Biochemist: The target is a muconolactone isomerase domain-containing protein from Bacteroidota.

Target sequence: MKRVQVNIINYLNKITNLQELMPKEFAVVGQWKEQGILEHLYVKDDNTGAFLVFKDTDEARVKELISTLPMFKYFDNVVYSSTEMQF

Starting minibinder: SLWIELFRAAQPLYDRYMRALREAAESGELDPDVEEELERGFEEAARRELNEILERDRRRRRRQQ

This is the structural model for those sequences.
């Protein structure tokens, strides 16, 4: 079963108006979860962003989705990995 | 971490918002205006909670300097 893994590098100190943007971002990723395309979201312990797992889709579609996030312009880096789930 | 605190604060507000959307949809009352009102309510409540966390964090950092 195919998955797209997304590692978002995002430093809090670079984001202005975080209290305005975070709820909007949360709503977008929440919609992806309700639609079933986002399987998991992990907030990294070291304050460097998040790791997401998408299912039933491909890397091109995931890049489109990630680019719509309200905080996208503040992301330091985004690494996409197309994977095949083994277990 | 501060990201985890922010996420944890927003989660129950989001859950409440999603419950309201589902209830409106199930009763046939969900239209674009209701969706917008519920979304705005979530965003405003979350903004308030997150601002309190951010203000507390800023005060703590100033005292450590």
């Amino acid at each position: 079963m195919k998955r797209v893994q997304v590692n978002i590098i995002n430093y809090l100190n670079k984001i202005t108006n975080l209290q305005e943007l975070m709820p909007k971002e949360f709503a977008v990723v929440g919609q992806w979860k309700e639609q079933g395309i986002l399987e998991h979201l992990y907030v990294k312990d070291d304050n460097t962003g998040a790791f997401l797992v998408f299912k039933d889709t491909d890397e091109a579609r995931v890049k489109e989705l990630i680019s719509t996030l309200p905080m996208f312009k503040y992301f330091d880096n985004v690494v996409y990995s197309s994977t095949e789930m083994q277990f | 971490s501060l990201w985890i605190e922010l996420f944890r604060a927003a989660q129950p507000l989001y859950d409440r918002y999603m419950r309201a959307l589902r209830e409106a949809a199930e009763s046939g009352e969900l239209d674009p205006d209701v969706e917008e009102e519920l979304e705005r309510g979530f965003e405003e409540a979350a903004r308030r909670e997150l601002n309190e966390i951010l203000e507390r964090d800023r005060r703590r950092r100033r005292r450590q300097q």

Structural biologist: All structures and binding effects here are a model's predictions, presumably reasonable guesses but not measurements.

Biochemist: Which way does binding move with the binder swaps I4->M, F7->K, A10->S and L50->T?

Structural biologist: Sharply downward, in the prediction, with no reliable pose. In the binder's first helix, I4 meets target V43 and D45, F7 nestles among M22, F26, L41 and V43, and A10 touches F26. On the second helix, L50 covers target Q19, M22 and P23. Polar replacements probably suit this greasy surface poorly, but no single swap can be blamed.

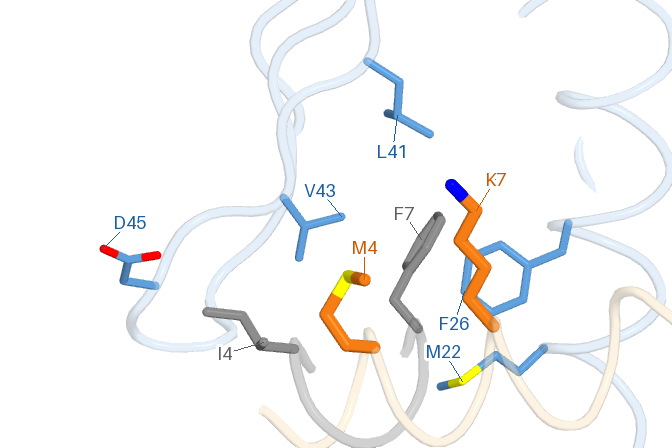
F7->K and I4->M beside target M22, F26, L41, V43 and D45, with old side chains gray, new ones orange and target residues blue. Only one of the repeated predictions is pictured each time, with dashes for its possible hydrogen bonds; the description keeps to bonds found in a majority of the models.

Biochemist: Would you expect W3->N, early in the first helix, to help?

Structural biologist: No, it should hinder engagement. W3 spreads across target L12, I15, L18, M22, N47 and M71 and hydrogen-bonds to N10's backbone. Asparagine reaches only L12, V43 and N47, retaining a backbone bond to N47. Lost nonpolar coverage may contribute. The starting design remains the parent.

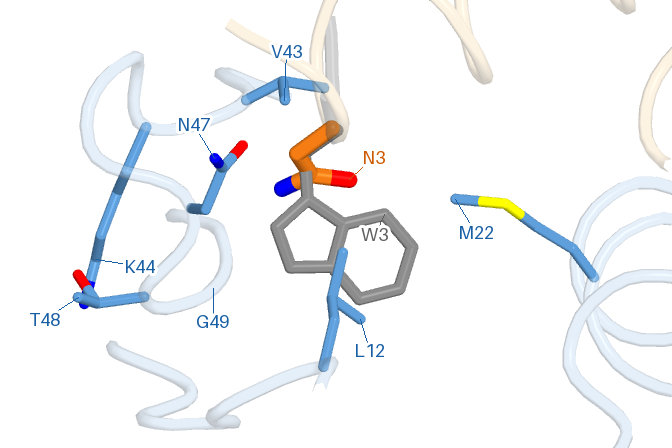
W3->N near target L12, M22, V43 and N47.

Biochemist: With A10->K, Q11->F, Y14->H and R47->E, does the binder become less sticky?

Structural biologist: Yes, much less by prediction, and its placement becomes uncertain. The parent's A10, Q11 and Y14 line up against target F26, while R47, on the second helix, forms a salt bridge with target E20. Crowding around F26 or repulsion from E20 could each contribute.

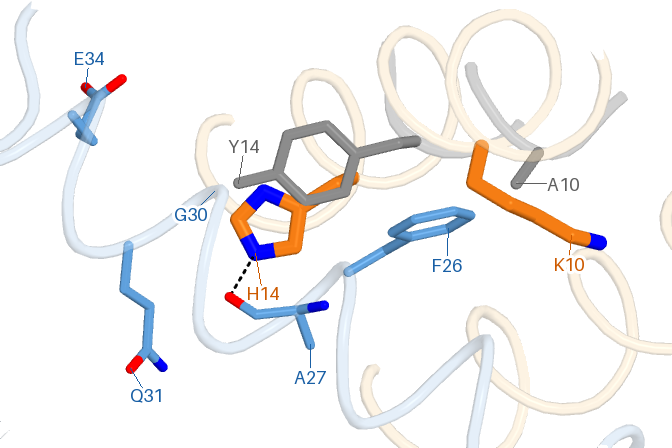
Y14->H and A10->K near target F26, A27 and G30.

Biochemist: How would I4->M, L6->Y and L54->A change engagement?

Structural biologist: They greatly weaken predicted engagement, leaving no dependable pose. Besides altering I4's contact with target V43, they replace leucines from both helices that rest on target L18. Enlarging one and trimming the other may spoil that fit.

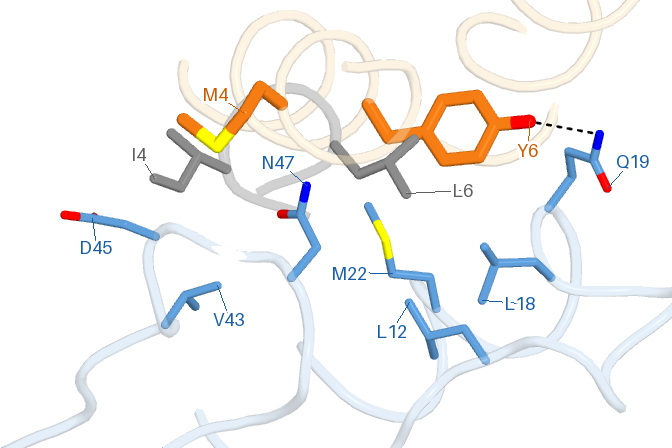
L6->Y and I4->M near target L18, M22, V43 and D45.

Biochemist: Is Q11->R an upgrade?

Structural biologist: Yes, a predicted upgrade, and this mutant becomes the parent. Both side chains lie against target F26. Arginine can interact favorably with an aromatic ring, though the unchanged contacts don't establish that as the reason.

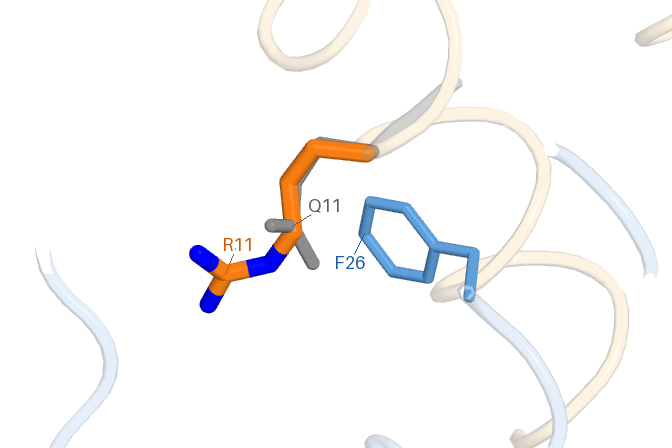
Q11->R beside target F26.

Biochemist: For Y14->F, which direction does binding take?

Structural biologist: Steeply downward, the model says. Phenylalanine still touches target F26 and G30 but lacks the hydroxyl that bonds to G30's backbone. Binder W3 also loses its contact and hydrogen bond with target N10. Those losses may matter in this particular parent, which stays.

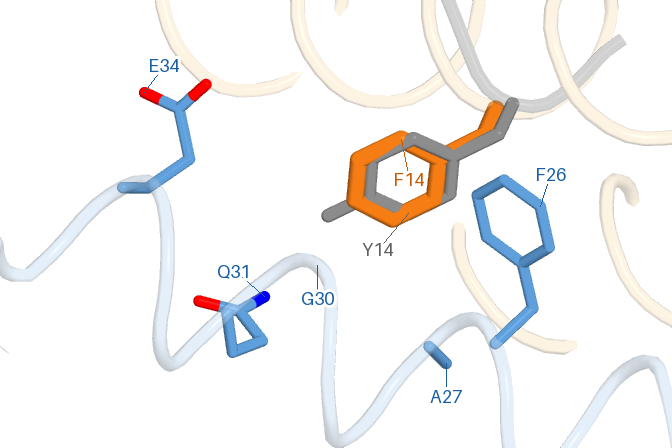
Y14->F near target F26, A27 and G30.

Biochemist: Should R11->H help the binder engage?

Structural biologist: No, it should hinder engagement badly. Arginine lies on target F26, and with the shorter histidine the model cannot settle on a pose, so there are no new contacts to explain the drop.

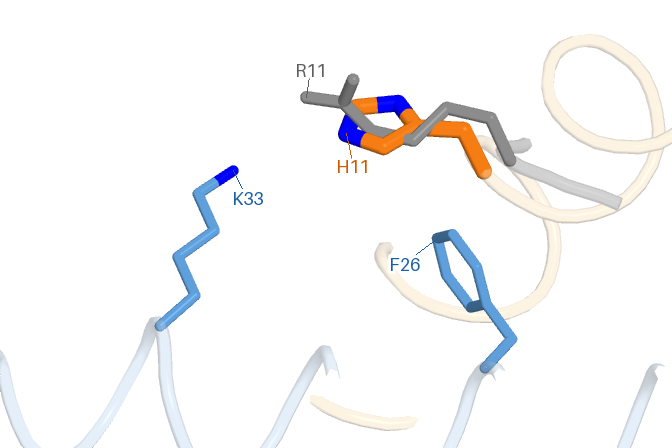
R11->H near target F26 and K33.

Biochemist: Does Y14->K make it less sticky?

Structural biologist: Yes, less sticky in the prediction. Lysine only grazes target F26 and gives up the contact and hydrogen bond with G30, while packing shifts around binder W3 and I4. A flexible, charged chain presumably covers this patch less well than a ring.

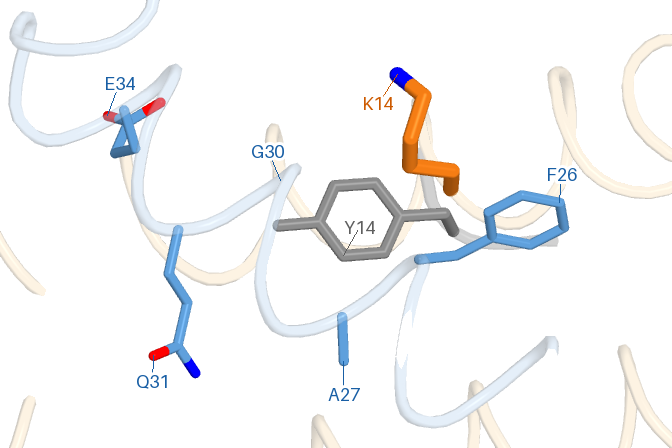
Y14->K near target F26, A27 and G30.

Biochemist: What does R47->K do to engagement?

Structural biologist: It leaves predicted engagement about unchanged. In this parent, R47 leans on target Q19 and E20. Lysine keeps Q19 and makes a salt bridge with E20, so either positive side chain seems acceptable. The parent keeps arginine.

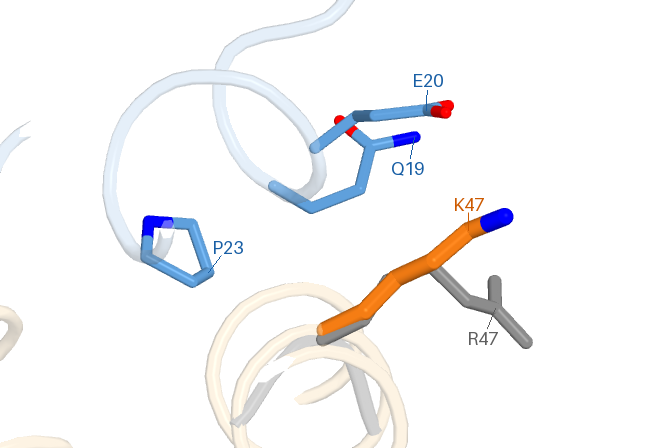
R47->K near target Q19, E20 and P23.

Biochemist: Does W3->Q count as an upgrade?

Structural biologist: No, more of a predicted sidegrade, and it isn't kept. Glutamine gives up target N10, L18 and M71, but touches V43 and hydrogen-bonds to the backbones of K44 and G49. Those bonds, which the shorter asparagine doesn't make, may offset losing the ring.

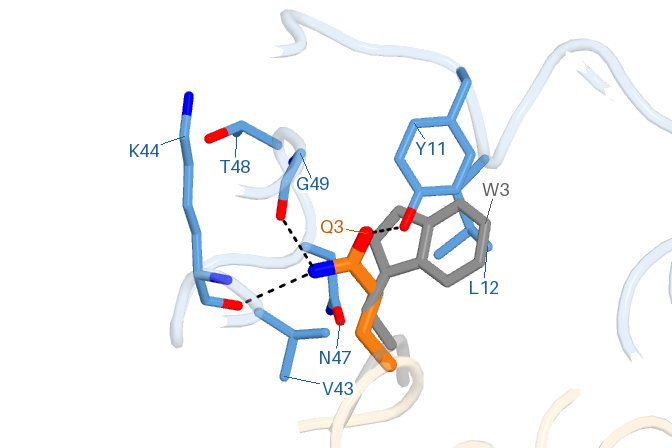
W3->Q near target L12, V43, K44, N47 and G49.

Biochemist: Where does binding go with I4->F, F42->V, L50->R and N51->L?

Structural biologist: Far downward, as computed, with no trustworthy pose. The parent's I4 touches target V43. Along the second helix, F42 and L50 contact target P23, and N51 meets Q19. Shrinking one P23 partner and charging another could be costly, but the effects aren't separable.

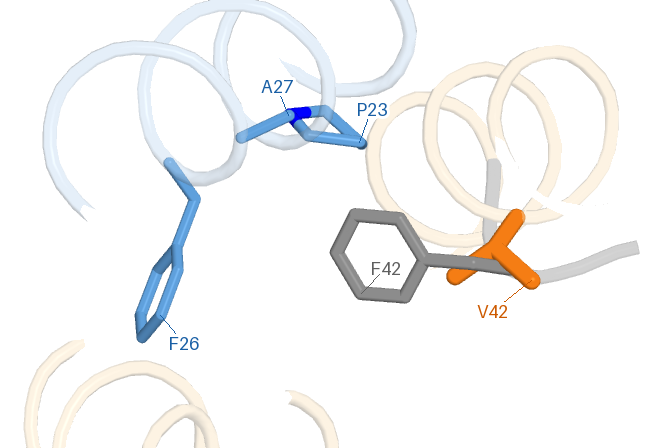
F42->V near target P23, F26 and A27, with the mutant laid onto the parent's pose.

Biochemist: Would you expect N51->H to help?

Structural biologist: No, it should be a major hindrance. Histidine keeps asparagine's contact with target Q19 and even adds a hydrogen bond, while binder W3 trades target L18 for M22. The contacts don't explain so large a loss.

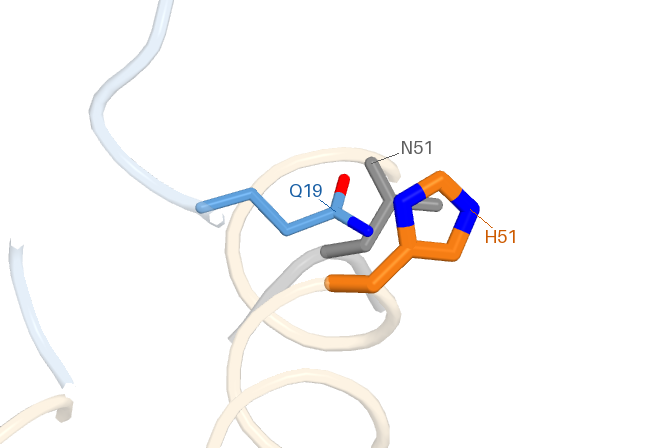
N51->H beside target Q19.

Biochemist: Is the W3->L mutant less sticky?

Structural biologist: No, it is predicted to be stickier, and becomes the parent. Leucine drops target N10, L18 and M71, but fits against L12, M22, V43, N47 and G49, preserving the backbone bond to N47. Binder S1 gains a bond to target D45's backbone, though that also appears with asparagine and glutamine. A compact nonpolar side chain seems to suit this pocket best.

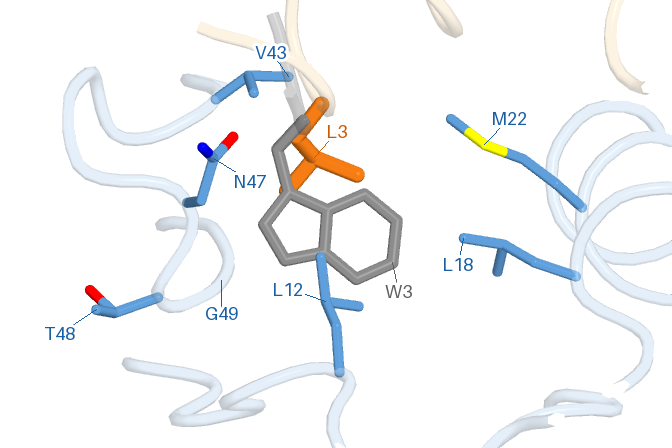
W3->L among target L12, M22, V43, N47 and G49.

Biochemist: How does F7->Y affect engagement?

Structural biologist: Modelled engagement hardly changes, so the parent stands. Either ring sits among target M22, F26, L41 and V43, although binder L3 loses M22. The added hydroxyl appears tolerated but finds no hydrogen bond to the target.

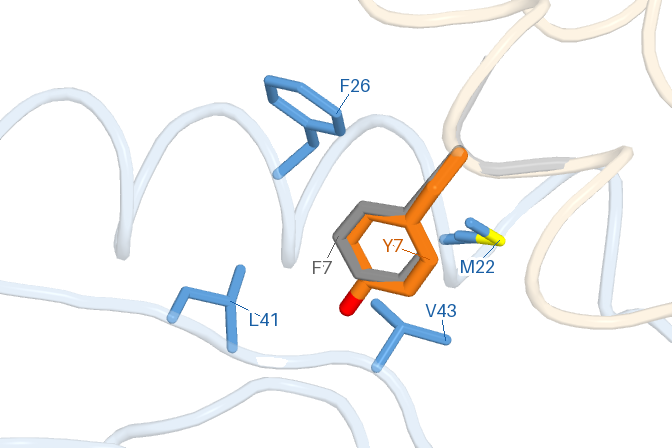
F7->Y among target M22, F26, L41 and V43.

Biochemist: Are Y14->F, E43->L, L50->I and N51->S together an upgrade?

Structural biologist: Yes, a computed upgrade, and all four carry forward. On the second helix, L43 replaces a salt bridge to target K24 with packing against P23 and K24. I50 keeps leucine's partners, S51 only brushes target Q19, and binder R47 regains its bridge to E20. F14 retains target F26, A27 and G30. This parent's Y14 already lacks the G30 hydrogen bond, perhaps explaining why phenylalanine is now tolerated. No one swap earns the credit.

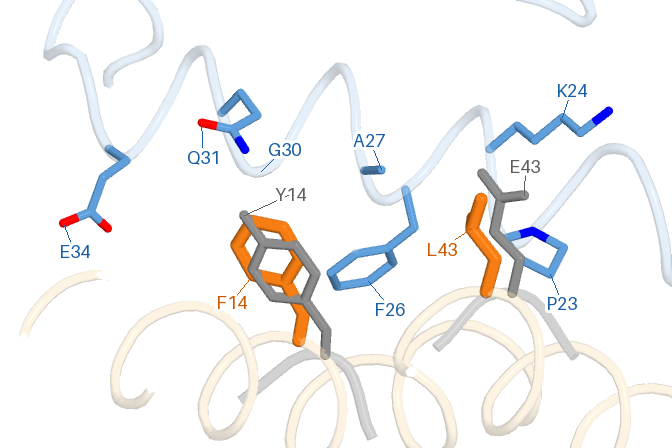
Y14->F and E43->L near target P23, K24, F26, A27 and G30.

Biochemist: Which way does A46->V, on the second helix, send binding?

Structural biologist: Strongly downward, by prediction. Both residues touch target P23, but binder L6 loses target L18 and binder F42 loses F26. The branched valine may wedge the surfaces apart, so alanine stays.

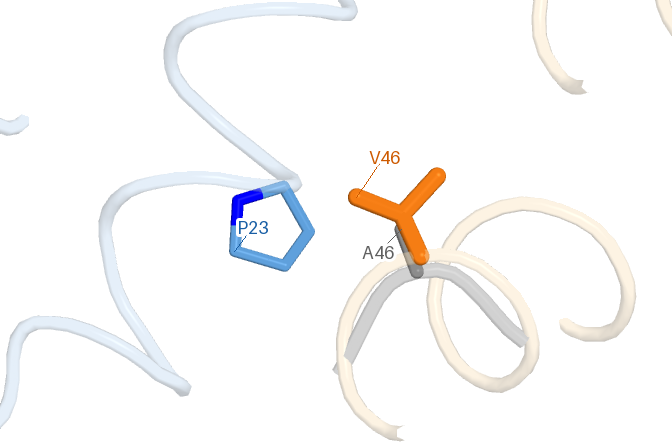
A46->V against target P23.

Biochemist: Should R11->H, R40->Q and R47->K help?

Structural biologist: No, predicted engagement seems unaffected, and the parent stands. H11 keeps target F26, K47 keeps Q19 and the E20 salt bridge, and second-helix position 40 has no consistent target contact either way. Histidine's earlier penalty evidently depends on the surrounding sequence.

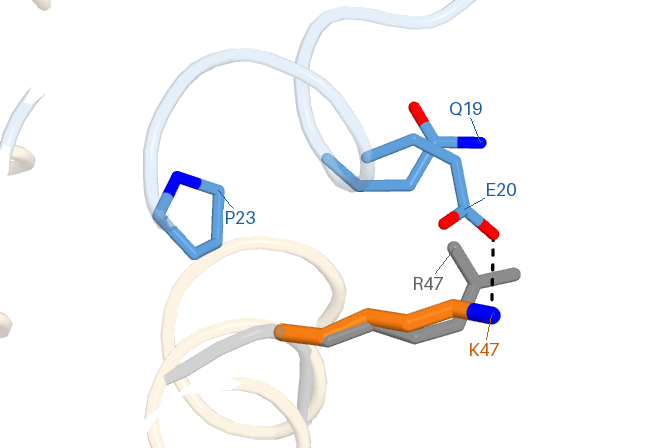
R47->K near target Q19, E20 and P23.

Biochemist: With F7->Y, E36->D and E39->Y, does the binder lose stickiness?

Structural biologist: No, it gains predicted stickiness, and the swaps are kept. Y7 retains phenylalanine's partners. On the second helix, position 36 still makes no lasting target contact, while Y39 newly skims target K24 and A27. Binder F42 shifts from F26 to P23, and R47 loses its salt bridge. F7->Y alone is neutral in an earlier parent, hinting that the other swaps matter, but the contacts offer no clear cause.

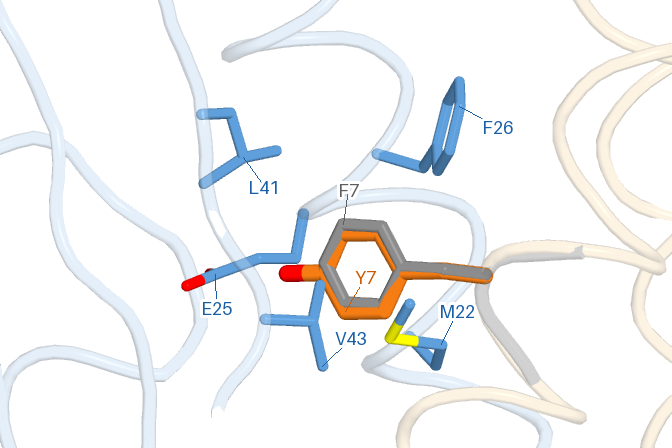
F7->Y among target M22, F26, L41 and V43.

Biochemist: Which design comes out best overall?

Structural biologist: That last mutant, with a confidently modelled interface and far better predicted binding than the start.

Final sequence: SLLIELYRAARPLFDRYMRALREAAESGELDPDVEDELYRGFLEAARREISEILERDRRRRRRQQ

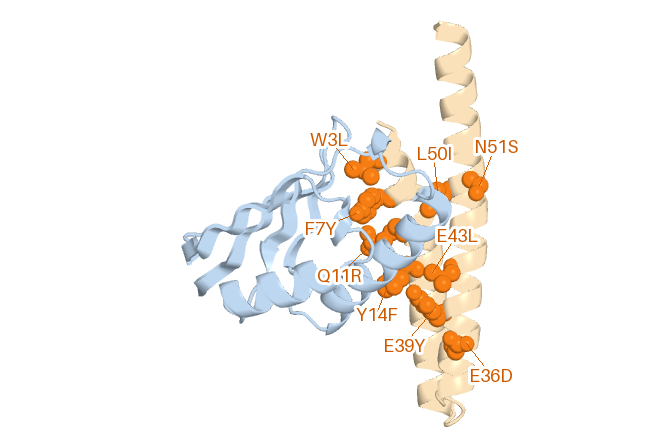
The final complex, with the target pale blue, the binder pale orange and side chains differing from the start as orange spheres.

Biochemist: So what does this target want from a binder?

Structural biologist: The predictions favor two helices covering a largely nonpolar surface. On the first, they favor leucine at binder position 3 against target L12 and V43, with the binder's tip hydrogen-bonding to D45 and N47. An aromatic ring at 7 fills the patch of target M22, F26, L41 and V43, while arginine at 11 and another ring at 14 flank F26. Binder I4, L6 and L54 supply aliphatic contacts with target V43 or L18, though none is tested alone.

On the second helix, the favored design surrounds target P23 with F42, L43, a small A46 and I50, and places a positive residue at 47 near target E20.

The predictions argue against asparagine at 3, lysine at 14, valine at 46, histidine at 51, and combinations that put charges into the nonpolar contacts. An extra hydrogen bond or salt bridge guarantees no predicted gain, and swaps at 11 and 14 need judging afresh in each parent.